A phenylalanine on one helix of the competence protein ComFB, from Gammaproteobacteria, is a meeting point for side chains from two helices of a 91-residue minibinder. Nothing here is measured in a lab: every structure and outcome is a computed prediction.

Target: MISISNFYENLVIDQIGRTCEARQLNLDYDATQDIACLALNQLPPRYIRHTIDTIFYIPDEERASIDNAVADAVSNAIDKVTDNPR

Starting binder: SERRERVRRLFDAAFELLRQLADRLPSADFAEARDILGRNRSAFERGDGDDFDDLLAALDRILTRSSDPKIRWAGRIIVAQVRRLLFEVEQ

Predicted complex (target, then binder):
Amino acid sequence: MISISNFYENLVIDQIGRTCEARQLNLDYDATQDIACLALNQLPPRYIRHTIDTIFYIPDEERASIDNAVADAVSNAIDKVTDNPR
Amino acid sequence: SERRERVRRLFDAAFELLRQLADRLPSADFAEARDILGRNRSAFERGDGDDFDDLLAALDRILTRSSDPKIRWAGRIIVAQVRRLLFEVEQ
Repeated sequence: MISISNFYENLVIDQIGRTCEARQLNLDYDATQDIACLALNQLPPRYIRHTIDTIFYIPDEERASIDNAVADAVSNAIDKVTDNPR
Repeated sequence: SERRERVRRLFDAAFELLRQLADRLPSADFAEARDILGRNRSAFERGDGDDFDDLLAALDRILTRSSDPKIRWAGRIIVAQVRRLLFEVEQ
């Protein structure tokens, strides 16, 4: 079986959990999925085979940039979903 | 069932991510994390899966306490994989 994943998927899921906890939001599964999709669509495509190995090759400067980009994308996505509930 | 098979694949993904981190963790931390995942997988297979509340906190503590920021980052990814699993179990 071919095994390819988007580098950002678990970073986005982690950030959703952390941001919702900080904001005291309790979002359902559908909202969480909508937020993840919106956030992933704001991030550049980055497909990899081995996520953990990739992390250890990323320079510290790029890691900080990635953390900021993920946090911003998730914050924007939460705002969109909570401002326009379905 | 398809739902049970999806949950099994999510456990497999979490174990694979942890395996990739194994050589970078103290052996006691790796063993503890693997045991916690294993006990929860066994509980799920028995139908006792409703008691996952402490799983995330325990894994977060074990996998993100390292002084190495790349190990902490990798630990957060594993914790996120478990969060995806818990979302599926709770549906």

That phenylalanine is the target's Phe56. The binder's helix 1 covers it and nearby Ile52, while helix 4 runs from there past the target's Asn10 and Asp14 to Tyr29. All mutations are in the binder, each variant built on and compared with the running best.

## Variant 1

Q: What do L17Y in helix 1 and Q91F at the tail do?

A: The variant is predicted to bind more weakly. Tyr17 adds the target's Thr51 to leucine's contact with Ile52, and Phe91 stays against the target's Tyr29. Elsewhere, hydrogen bonds to the target's Ile58 and Asn10 disappear while salt bridges form, leaving the cause unclear.

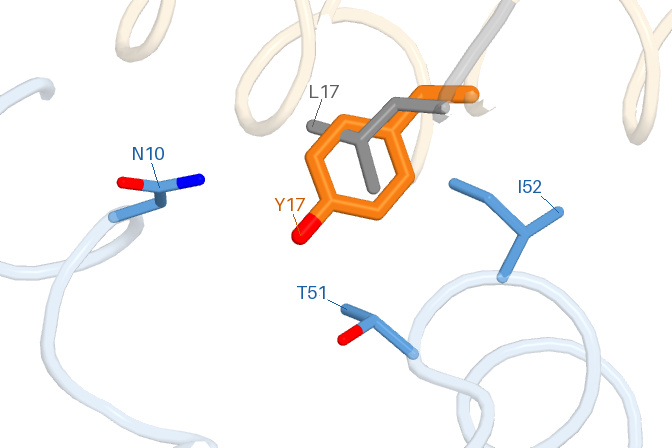
L17Y beside Asn10, Thr51 and Ile52, with the old side chain gray, the new one orange and target residues blue. These views use one predicted model apiece and draw its polar contacts as dashes; a bond that most other predictions lack is treated as absent in the text.

## Variant 2

Q: How do R83M and F87I, both in helix 4, fare?

A: Predicted binding is essentially unchanged. Met83 gives up arginine's contact with the target's Ile13, and Ile87 keeps the target's Tyr29 but loses Thr32. This end of the helix seems tolerant.

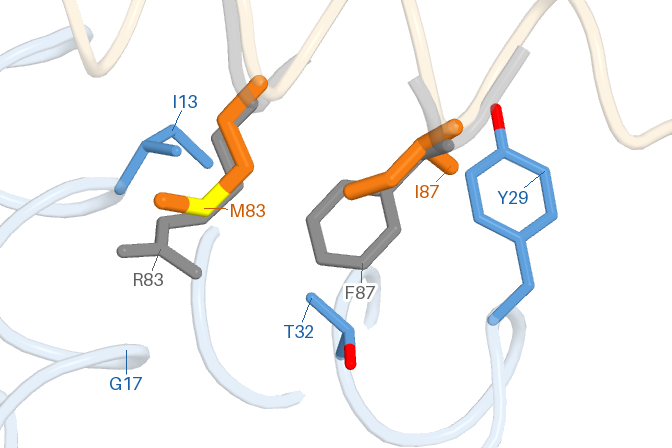
R83M and F87I near the target's Ile13, Gly17, Tyr29 and Thr32.

## Variant 3

Q: What about I71L in helix 4?

A: It ranks about level with the start. Leucine, equally large and hydrophobic, rests against the target's Phe56 as isoleucine does.

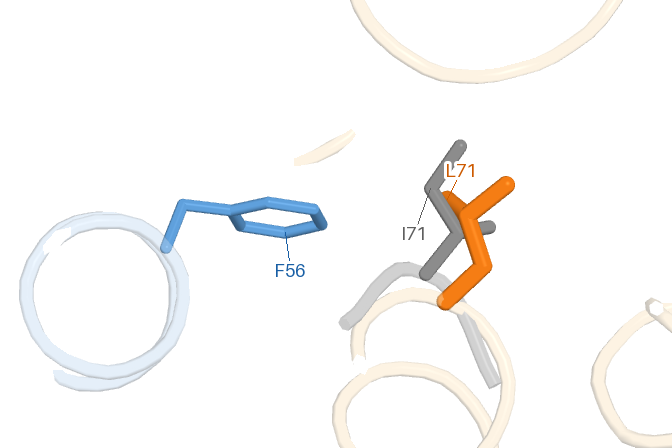
I71L next to the target's Phe56.

## Variant 4

Q: What follows from I77A in helix 4 with Q91R at the tail?

A: Predicted affinity is higher, making this the running best. Ile77 touches the target's Asn10, Leu11, Thr51 and Ile55; alanine keeps only Asn10. Arg91, like glutamine, lies against the target's Tyr29, and the binder's Asp60 gains a salt bridge to the target's Arg18. A smaller residue may let the helix settle differently, but neither mutation is tested alone.

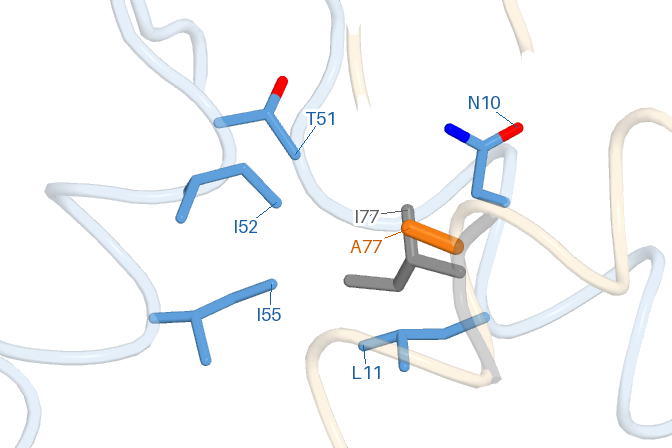
I77A among the target's Asn10, Leu11, Thr51, Ile52 and Ile55.

## Variant 5

Q: How does W73F in helix 4 compare?

A: Predicted affinity holds about steady. Phenylalanine loses tryptophan's hydrogen bond to the target's Asp67 and its reach to Phe7 and Ile58, but still meets Leu11, Ile55, Arg63 and Ile66. A smaller ring apparently suffices for this largely hydrophobic patch.

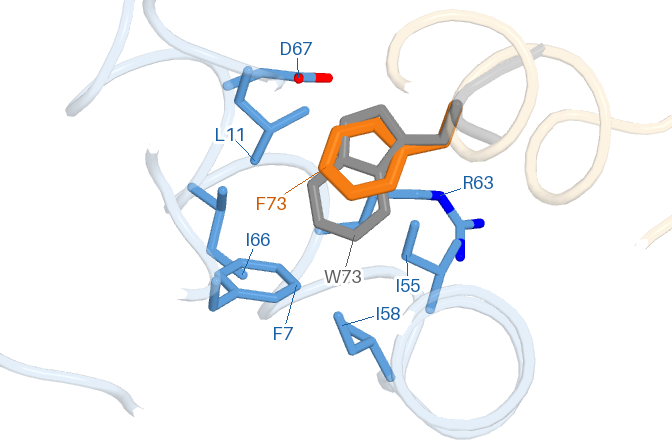
W73F with the target's Phe7, Leu11, Ile55, Ile58, Arg63, Ile66 and Asp67.

## Variant 6

Q: And W73F together with Q20R in helix 1?

A: The pair ranks far lower. The model cannot place the binder reliably, so new contacts are unknown. Since W73F alone is neutral, suspicion falls on replacing Gln20, which sits against the target's Ile52, or on the combination.

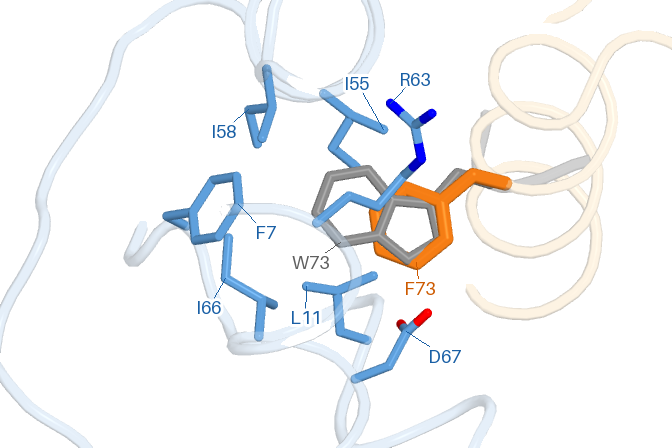
W73F in the region of the target's Leu11, Ile55, Arg63 and Asp67.

## Variant 7

Q: What comes of K70N and Q81M in helix 4?

A: Predicted binding is sharply reduced. Asn70 stays on the target's Phe56 but trades lysine's salt bridge with the target's Asp60 for a hydrogen bond to Arg63. Met81 cannot reproduce glutamine's hydrogen bond to the target's Asn10. Either loss could matter.

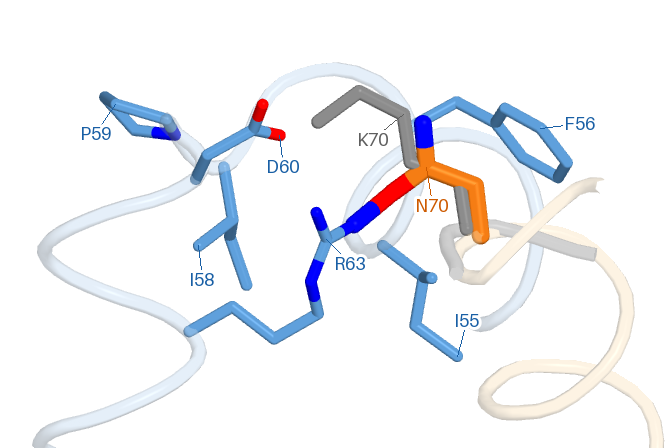
K70N near the target's Phe56, Asp60 and Arg63.

## Variant 8

Q: Where do R24T in helix 1 and R76K in helix 4 lead?

A: Predicted affinity is much lower, and the modelled complex is too uncertain to read. In the running best, Arg24 pairs with the target's Asp53 and leans on Phe56, while Arg76 bridges the target's Asp14 and Asp67 and hydrogen-bonds to Gln15. Threonine lacks the charge and reach, and lysine offers fewer hydrogen bonds, so both are suspects.

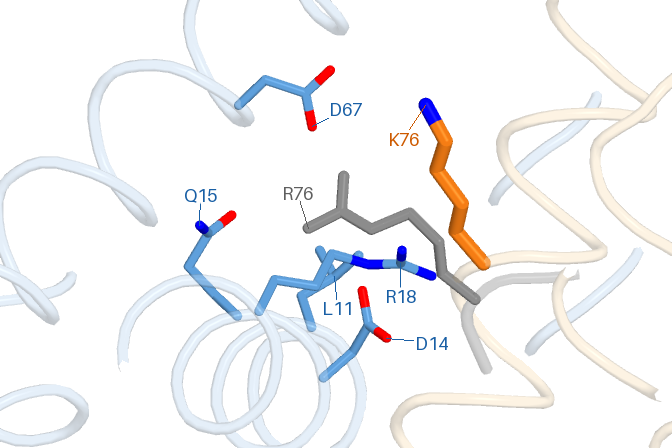
R76K, overlaid on the earlier design's pose, near the target's Asp14, Gln15, Arg18 and Asp67.

## Variant 9

Q: What is the effect of L17V in helix 1 and D60N in helix 3?

A: Together they are predicted to weaken binding. The shorter Val17 loses the target's Thr51 and only grazes Ile52. The binder's uncharged Asn60 holds the target's Arg18 by a hydrogen bond instead of a salt bridge. Both changes plausibly loosen the fit.

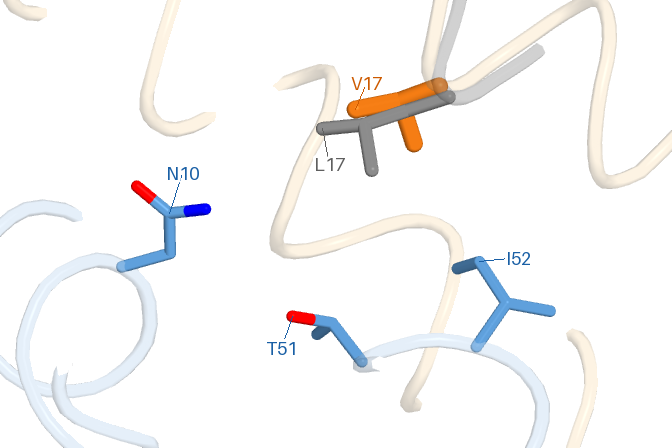
L17V beside the target's Asn10, Thr51 and Ile52.

## Variant 10

Q: What happens with K70A in helix 4 and R91Q at the tail?

A: This variant ranks lower. Ala70 still touches the target's Phe56 but cannot pair with the target's Asp60, and Gln91 lets go of the target's Tyr29. Their shares of the drop cannot be separated.

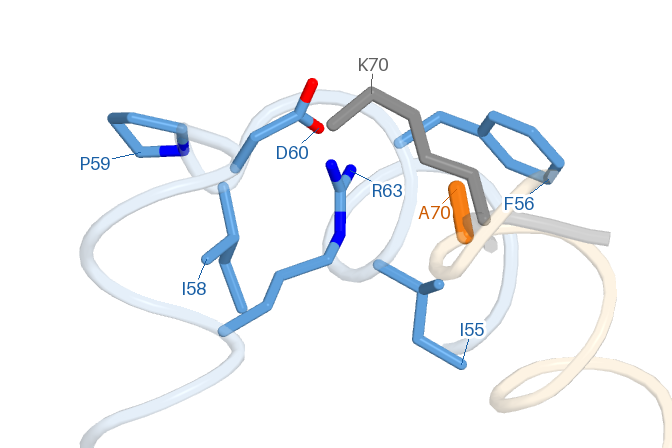
K70A near the target's Phe56, Asp60 and Arg63.

## Variant 11

Q: What does T64V in helix 3 do?

A: It is predicted to strengthen binding and is carried forward. Both side chains only brush the target's Arg18, and the binder's Lys70 loses its salt bridge to the target's Asp60. The contacts do not explain the gain.

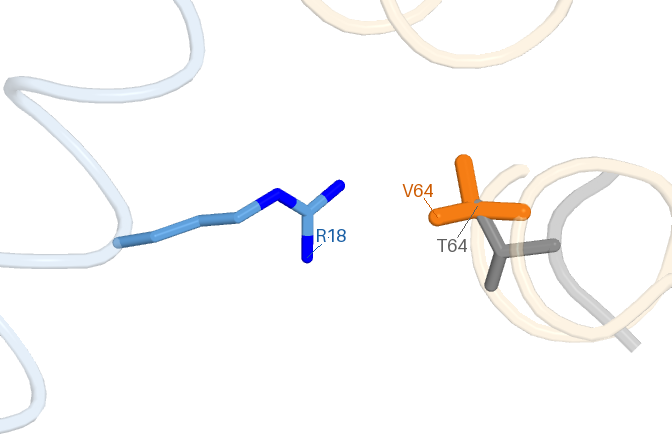
T64V near the target's Arg18.

## Variant 12

Q: How does W73F fare alongside Val64?

A: Predicted binding hardly moves, so tryptophan stays. Phe73 gives up the target's Phe7, Ile58 and the hydrogen bond to Asp67, but picks up Leu11. Small gains elsewhere may compensate.

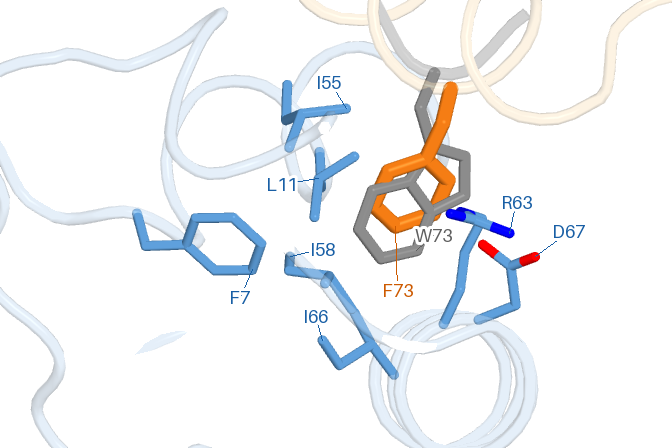
W73F among the target's Phe7, Leu11, Ile55, Ile58, Arg63, Ile66 and Asp67.

## Variant 13

Q: What about K70L by itself?

A: Predicted affinity falls steeply. Leucine keeps the target's Phe56 and removes a positive charge near its Arg63, which looks helpful. Lysine has no salt bridge to lose in this running best, so the contacts leave the drop unexplained. Perhaps this charged edge needs a long, flexible side chain with a polar tip.

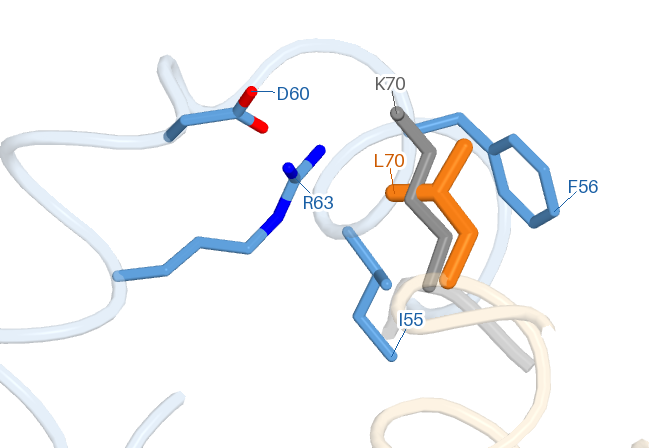
K70L beside the target's Ile55, Phe56, Asp60 and Arg63.

## Variant 14

Q: And K70L combined with W73F?

A: The variant is predicted to bind far more weakly. Leu70 again touches the target's Phe56 and Arg63, while Phe73 retains only Ile55, Arg63 and Asp67. The single mutations point to K70L as the main cause.

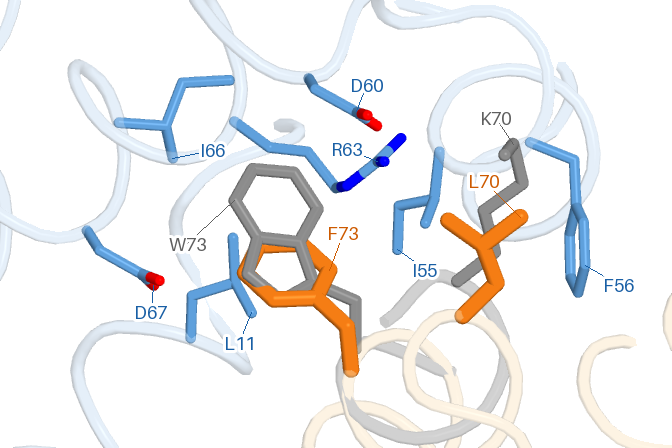
K70L and W73F with the target's Ile55, Phe56, Arg63 and Asp67.

## Variant 15

Q: How do V79T and A80G in helix 4 perform?

A: Predicted binding is improved, and both join the running best. Valine merely skims the target's Asp14 and Arg18, whereas threonine's hydroxyl hydrogen-bonds to both. Gly80 loses most of alanine's contact with the target's Asn10 and Ile13, possibly letting the helix approach more closely. The binder's Lys70 also regains the target's Asp60. Credit belongs to the pair.

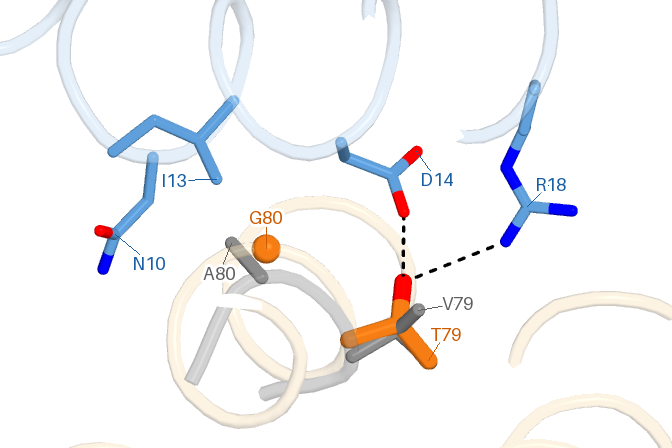
V79T and A80G facing the target's Asn10, Ile13, Asp14 and Arg18.

## Variant 16

Q: What results from Q20R in helix 1 with I71V in helix 4?

A: It ranks far lower. Arg20 gains the target's His50 and a salt bridge to Asp53, but loses glutamine's hydrogen bond to the Ile52 backbone. Position 71 scarcely meets the target's Phe56 either way, and the binder's Lys70 loses its links to the target's Ile58 and Asp60. Q20R, shared with variant 6, is the likelier cause, though never isolated.

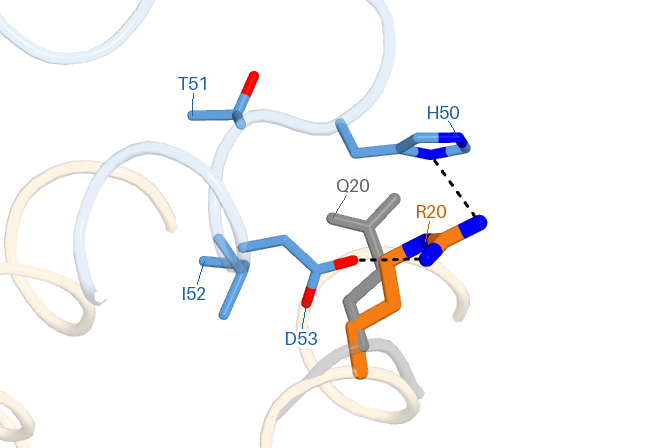
Q20R beside the target's His50, Thr51, Ile52 and Asp53.

## What the target wants

The best design is variant 15, carrying T64V, I77A, V79T, A80G and Q91R. It ranks far higher than the start, with a confidently predicted interface.

Final binder: SERRERVRRLFDAAFELLRQLADRLPSADFAEARDILGRNRSAFERGDGDDFDDLLAALDRILVRSSDPKIRWAGRAITGQVRRLLFEVER

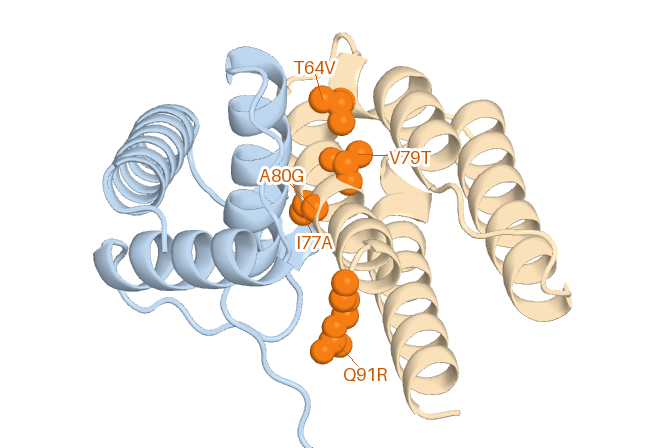
The final complex, with the target pale blue, the binder pale orange and side chains that differ from the start as orange spheres.

The predictions favor hydrophobic cover for the target's Ile52 and Phe56, supplied by the binder's Leu17 and Leu21, and an aromatic at binder position 73, either tryptophan or phenylalanine. The clearest preference is lysine at binder position 70. Valine at 64 also helps, for reasons unclear.

Evidence from paired mutations is less certain. It favors small residues at binder positions 77 and 80, threonine at 79 and arginine at 91. It also supports keeping the binder's polar matches: Gln20 with the target's Ile52 backbone, Arg24 with Asp53, Asp60 with Arg18, Arg76 with Asp14, and Gln81 with Asn10. Binder positions 83 and 87 look more forgiving.

The predictions argue against replacing the binder's Lys70, placing arginine at 20 and, more tentatively, using tyrosine or valine at 17. Extra contacts alone are no assurance of tighter predicted binding.